# Shaping a nanobody against a Bacteroidota host attachment protein

The most distinctive residue at this site is a tryptophan, sitting in a loop just ahead of a short strand. It belongs to the target, a host attachment protein from Bacteroidota (possibly just one domain), and the binder is a 114-residue nanobody. All structures and binding effects here come from calculation rather than experiment.

Target sequence: MRKRVGIWLDFNEANIIELGAGGKKDVKITTVPSGIEHYHPKGGARSKTPYGPMDQMSEKTYLERRKAQEKAYFKKLMEAVKDADDLFIFGPAEAREGLEKAIRANNNFRPRLWGSERVDYITQNQKVAKVRDFFSERNIF

Starting nanobody: QVQLQESGGGLVQAGGSLRLSCAASGSTAGILTMGWYRQAPGKQREFVAISALGGSRYAGSVKGRFTISRDNAKNTVYLQMNSLEPEDTAVYYCNVRQGDDRYWGQGTQVTVSA

Predicted starting complex, target first:
Amino acid sequence: MRKRVGIWLDFNEANIIELGAGGKKDVKITTVPSGIEHYHPKGGARSKTPYGPMDQMSEKTYLERRKAQEKAYFKKLMEAVKDADDLFIFGPAEAREGLEKAIRANNNFRPRLWGSERVDYITQNQKVAKVRDFFSERNIF
Amino acid sequence: QVQLQESGGGLVQAGGSLRLSCAASGSTAGILTMGWYRQAPGKQREFVAISALGGSRYAGSVKGRFTISRDNAKNTVYLQMNSLEPEDTAVYYCNVRQGDDRYWGQGTQVTVSA
Repeated sequence: MRKRVGIWLDFNEANIIELGAGGKKDVKITTVPSGIEHYHPKGGARSKTPYGPMDQMSEKTYLERRKAQEKAYFKKLMEAVKDADDLFIFGPAEAREGLEKAIRANNNFRPRLWGSERVDYITQNQKVAKVRDFFSERNIF
Repeated sequence: QVQLQESGGGLVQAGGSLRLSCAASGSTAGILTMGWYRQAPGKQREFVAISALGGSRYAGSVKGRFTISRDNAKNTVYLQMNSLEPEDTAVYYCNVRQGDDRYWGQGTQVTVSA
């Protein structure tokens, strides 16, 4: 049985959904936090508190840090699914496109990427259903 | 919107070879998979071969005889069909997946005579 994996992701977290060989209940879900810091200018505007101004880093430094965090996030996801045979990714456009780009750039990434679809925020059950539907095509998966 | 144009079909004797081409045009950015399906008269359409990132997959009936390849600069997928058998007679359809959308060509006839 080929290891079939779907990843729903945004810039807050990813849900790695592995389909098992058994029935509909044979699904493993792992949540991977992105580790990405979110820019909060309102938080930085609290300069009167002893701890408030930590959000006052320059926009340039924040953007460079954010770019590195995104790269680390995609690397972590690729490592987490490196043993998959077949991969489907879905979610909001920016995070999903970033992961797709990271996969395209890595010649050593072994899972076969079959789909990359824009999907906004949906429930966990809907994410599982999406993955099952994607891998339902007979004779391919 | 993606438009697909297949070519390369025809009549060939058993044991012979053909190479199918499918060129994608229009809004082709983000095309992920390109592949081939076929439909014989009176039968359901069946999977033949597909090219994805990281590799390709083949139907068992064509494995070892057919080879799929892509030219990404031309947005074109090819199907090299060797050791053709009469059972390979069908209309061959190109399929492309781009995000949520699947696109199909009009088909090209392959006829393998005994």

Numbering is sequential along each chain, with no antibody scheme applied. Initially, the nanobody's Thr33, Ile50, Ala52 and Arg57 gather around that tryptophan, Trp114. Each round mutates the nanobody and compares the result with the running best.

## Round 1: glutamine in place of Leu32, glycine in place of Leu53

The predicted effect is strongly negative. Leu32 in CDR1 lies against the target's Leu113, Gly115 and Ser116, while Leu53 in CDR2 rests on its Arg104 and Leu113. The variant has no reliable pose, plausibly because it gives up hydrophobic contact at both positions.

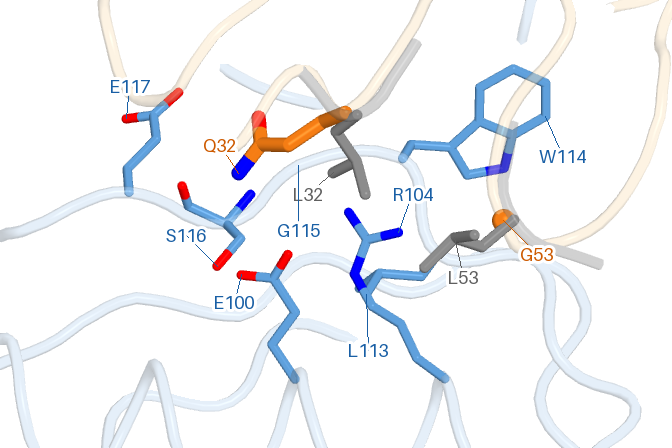
Gln32 and Gly53 overlaid on the earlier pose near Arg104 and Leu113, with old side chains gray, new ones orange and target residues blue. Only one of the repeated predictions is pictured each time, with dashes for its possible hydrogen bonds; a bond that most other predictions lack is treated as absent in the text.

## Round 2: tyrosine in place of Ala52

This is predicted to be very damaging. Ala52 in CDR2 sits directly against the target's Trp114, and with tyrosine the nanobody cannot be placed confidently. There is probably no room for a ring.

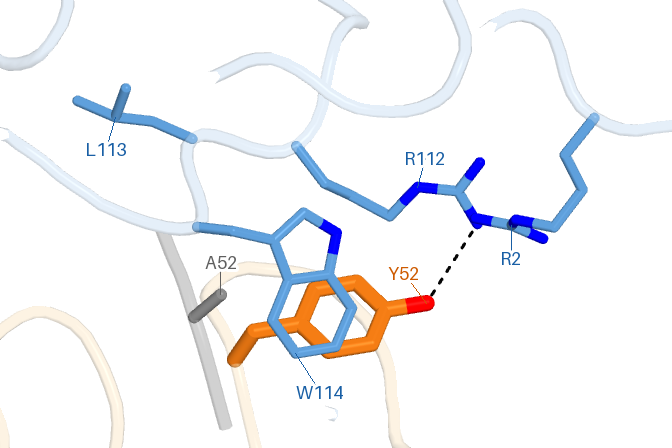
Tyrosine at 52, with target Arg112, Leu113 and Trp114.

## Round 3: tryptophan in place of Leu32, leucine in place of Ala52

The pair has a large negative predicted effect. Both original residues fit against the target's Leu113 to Ser116 stretch, and enlarging them leaves the binding mode uncertain. Crowding at either position could explain it.

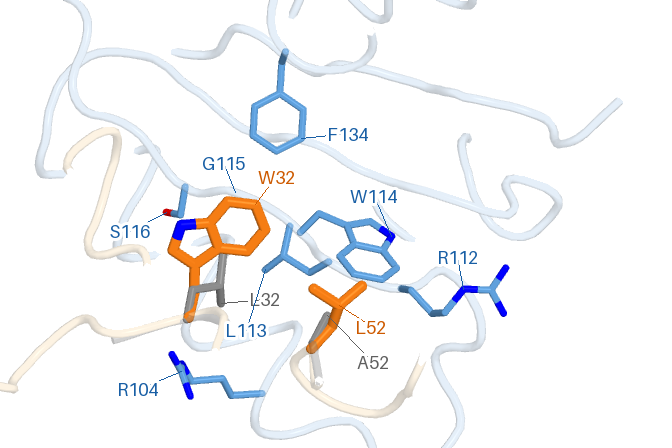
Trp32 and Leu52 overlaid on the earlier pose, with target Leu113 through Ser116.

## Round 4: serine in place of Ala52, arginine in place of Asp100

These mutations are predicted to be damaging. Ala52 touches the target's Trp114, and Asp100 in CDR3 sits near the like-charged Glu117. Reversing that charge sounds attractive, but no dependable pose emerges, and the contacts don't say why.

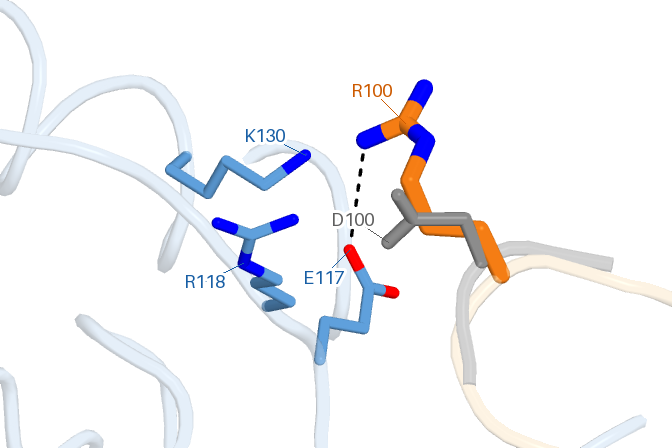
Arginine at 100, with target Glu117, Arg118 and Lys130.

## Round 5: leucine in place of Gly99

The predicted effect is sharply negative. Gly99 in CDR3 only grazes the target's Ser116 and Glu117, yet leucine leaves the complex poorly defined. The loop may need glycine's small size or backbone flexibility.

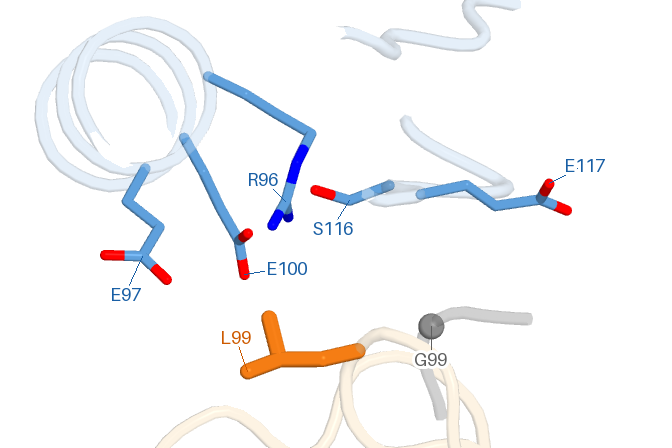
Leucine at 99, with target Glu100, Ser116 and Glu117.

## Round 6: asparagine in place of Leu32, leucine in place of Gly55

The combination is predicted to be highly damaging. A polar amide replaces the leucine lying against the target's Leu113, and bulk appears in CDR2 where Gly55 brushes its Arg112. Either could account for the lack of a convincing pose.

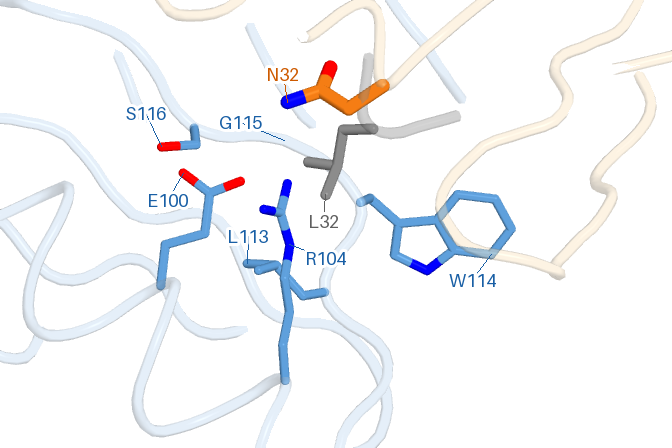
Asparagine at 32, with target Leu113 through Ser116.

## Round 7: isoleucine in place of Leu32

The predicted effect is positive, and this becomes the running best. Ile32 keeps leucine's contacts with the target's Leu113, Gly115 and Ser116 and also reaches Glu100 and Trp114. Branching closer to the backbone apparently fits better at the same size and hydrophobicity. Elsewhere, the nanobody's Ile50 picks up target Ile140, while its Arg57 loses a salt bridge to Asp86.

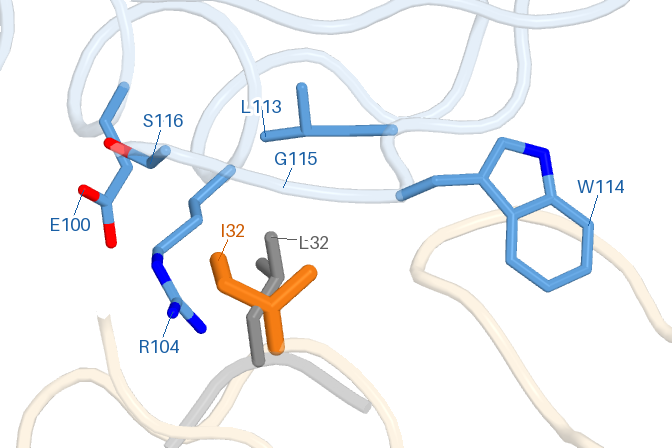
Isoleucine at 32, with target Glu100 and Leu113 through Ser116.

## Round 8: lysine in place of Gly54, serine in place of Arg97

Together these are predicted to be damaging. Gly54 in CDR2 hardly reaches the target's Arg112, whereas lysine hydrogen-bonds to its Asn106 backbone. In CDR3, however, serine cannot replace Arg97's packing on target Phe134 or its salt bridge to Glu137. The nanobody's Tyr37 and Arg102 also let go of Glu137, so the losses likely outweigh the gain.

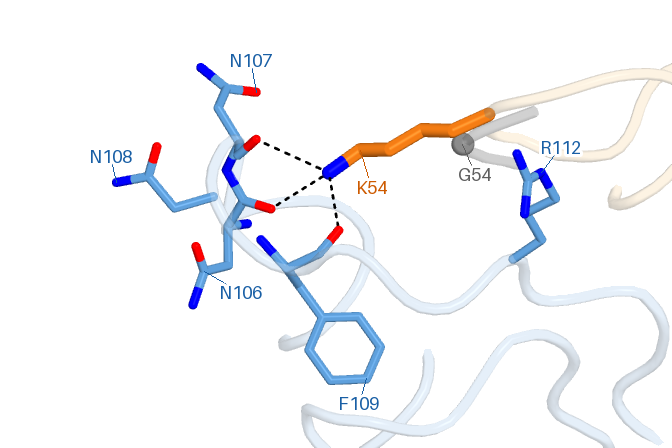
Lysine at 54, with target Asn106, Asn107 and Arg112.

## Round 9: leucine in place of Ala52, tyrosine in place of Asp100

The predicted effect is heavily negative. Small residues against the target's Trp114 and Glu117 both grow, and no trustworthy pose remains. This fits a tight space at 52, though tyrosine may contribute.

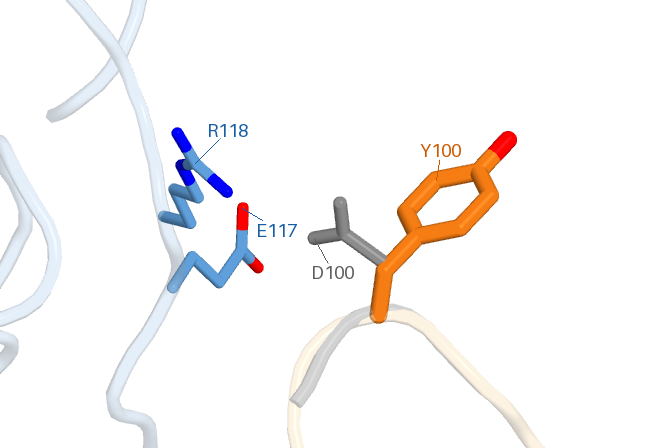
Tyrosine at 100 overlaid on the earlier pose, with target Glu117 and Arg118.

## Round 10: alanine in place of Leu53, asparagine in place of Gly54

The net predicted effect is negative. Asn54 adds packing on the target's Ile103 and Arg112, plus hydrogen bonds to the Pro111 and Leu113 backbone. Ala53 still holds target Leu113 but loses Arg104, as does the nanobody's Ile31 backbone. Releasing that helix residue may cost more than asparagine brings.

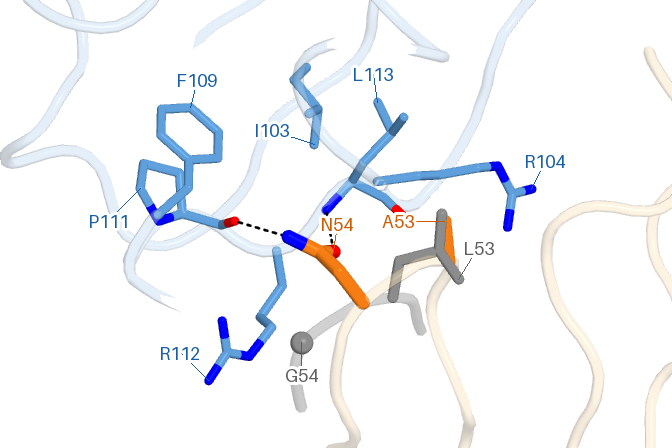
Ala53 and Asn54, with target Ile103, Arg104, Pro111 and Leu113.

## Round 11: valine in place of Ile50, arginine in place of Ala52

This pairing is predicted to be severely damaging. Valine shortens a CDR2 side chain touching the target's Trp114 and Ile140, while arginine puts length and charge beside Trp114. The pose becomes unreliable, again consistent with crowding at 52.

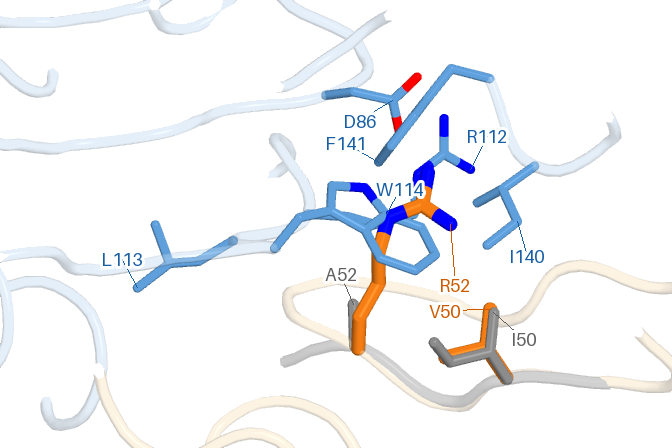
Val50 and Arg52 overlaid on the earlier pose, with target Trp114 and Ile140.

## Round 12: arginine in place of Gly54, leucine in place of Arg57

The predicted effect is strongly positive, so both mutations join Ile32 in the running best. Where glycine offers almost nothing, Arg54 hydrogen-bonds to the target's Ile103 and Asn106 backbone and to Asn107, which it also lies against. Backbone carbonyls at a helix end are natural partners for arginine.

Leu57, also in CDR2, keeps contact with target Trp114 and removes a positive charge near Arg2, though Arg57's hydrogen bond to the Ile140 backbone goes. The nanobody's Tyr37 now bonds to that backbone, and its Ser56 to Arg112. Both mutations make chemical sense, but their shares cannot be separated.

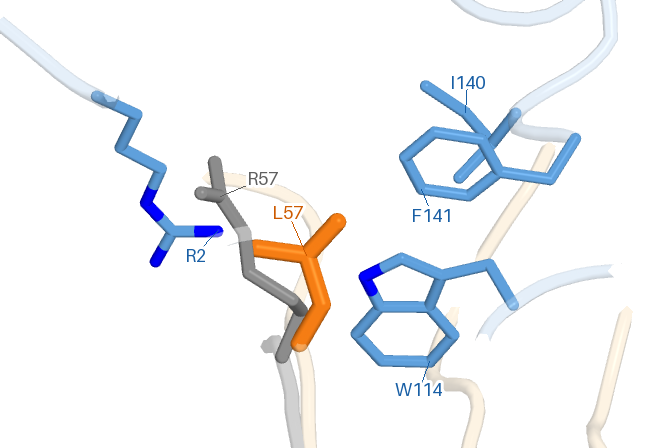
Leucine at 57, with target Arg2, Trp114, Ile140 and Phe141.

## Round 13: tyrosine in place of Ile31

This is predicted to be very damaging. Ile31 in CDR1 hydrogen-bonds through its backbone to the target's Arg104, while Tyr31 makes no lasting contact. The nanobody's Arg97 also loses a salt bridge to target Glu117, suggesting that the ring unsettles the wider interface.

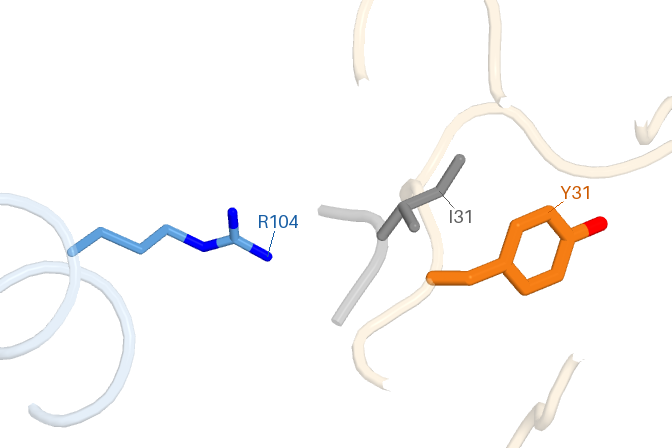
Tyrosine at 31, with target Arg104.

## Round 14: methionine in place of Ser56, leucine in place of Asp100

A large negative effect is predicted. Met56 in CDR2 loses serine's backbone hydrogen bond to the target's Arg112, and Leu100 drifts off Glu117, a poor partner for a greasy side chain. The nanobody's Ile32 also loses target Glu100 and Leu113.

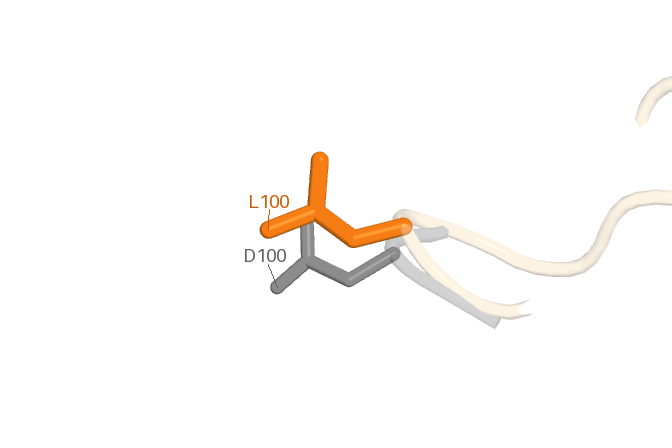
Leucine at 100, with the old binder overlaid on the new pose and no target residue close enough to draw.

## Round 15: phenylalanine in place of Thr33, aspartate in place of Ser56

The predicted effect is steeply negative. Phe33 in CDR1 keeps the target's Trp114 and adds Ile140, and Asp56 preserves the backbone bond to Arg112. But the nanobody shifts, pulling its Ile31 off target Arg104 and its Ile32 off Glu100 and Leu113. The extra local contact seems to come at the expense of overall fit.

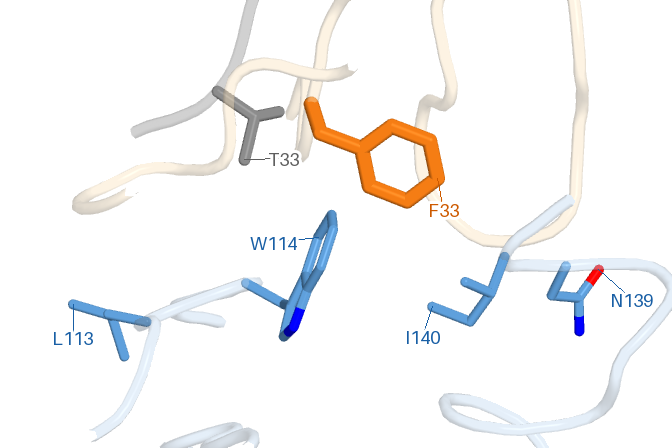
Phenylalanine at 33, with target Trp114 and Ile140.

## Round 16: serine in place of Ala52, asparagine in place of Asp100

These are predicted to be advantageous, and both enter the running best. Ser52 is small enough to stay against the target's Trp114. Asn100 retains Glu117 without aspartate's like charge, and adds packing on Arg118 and a hydrogen bond to its backbone. The nanobody's Arg97 gains a bond to the target's Phe141 backbone. The new contacts point toward asparagine, but serine is never tested alone.

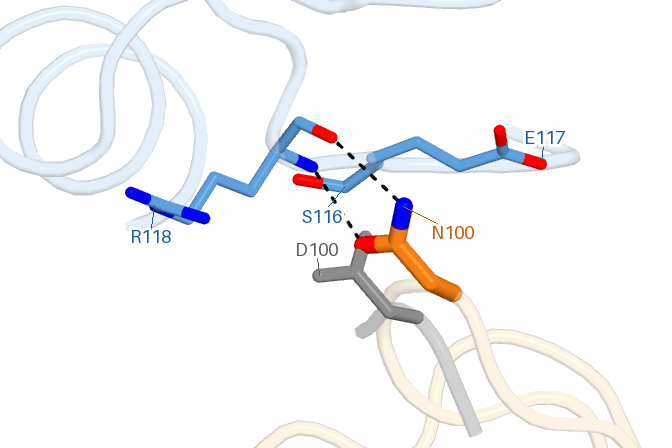
Asparagine at 100, with target Ser116, Glu117 and Arg118.

## Round 17: phenylalanine in place of Ile32, proline in place of Ser56

The pair is predicted to be badly damaging, and no credible pose is found. Phenylalanine may overfill Ile32's space by the target's Leu113 and Trp114, while proline constrains a backbone that bonds to Arg112.

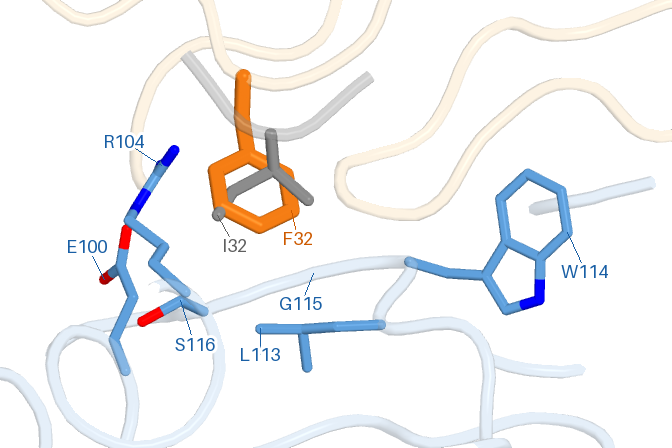
Phenylalanine at 32, with target Glu100 and Leu113 through Ser116.

## The overall best

The round 16 design, carrying Ile32, Ser52, Arg54, Leu57 and Asn100, is predicted to be far better than the start and has a confidently modelled interface.

Final nanobody: QVQLQESGGGLVQAGGSLRLSCAASGSTAGIITMGWYRQAPGKQREFVAISSLRGSLYAGSVKGRFTISRDNAKNTVYLQMNSLEPEDTAVYYCNVRQGNDRYWGQGTQVTVSA

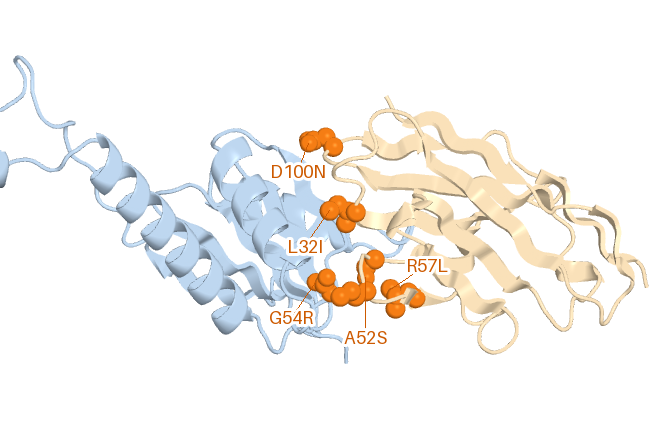
The final complex, target pale blue and nanobody pale orange, with mutated side chains as orange spheres.

## What this target wants

The predictions favor a close fit around the target's Trp114, built from the nanobody's Thr33, Ile50, a small residue at 52 and isoleucine at 32. They also favor leucine at 57 paired with arginine at 54, which reaches the target's Ile103, Asn106 and Asn107.

Around that core, the preferred design keeps Ile31 and Leu53 at target Arg104, Ser56 at Arg112, and framework Tyr37 and Phe47 at Ile140. In CDR3 it uses Arg97 for a salt bridge to target Glu117, glycine at 99, and a small, neutral hydrogen-bonding residue at 100.

The clearest things to avoid, each damaging alone in the models, are tyrosine at 31 or 52 and leucine at 99. Polar or aromatic residues at 32, phenylalanine at 33, larger residues at 100 and replacements for Ser56 also fare poorly, but only ever appear alongside another mutation, so those warnings are less certain.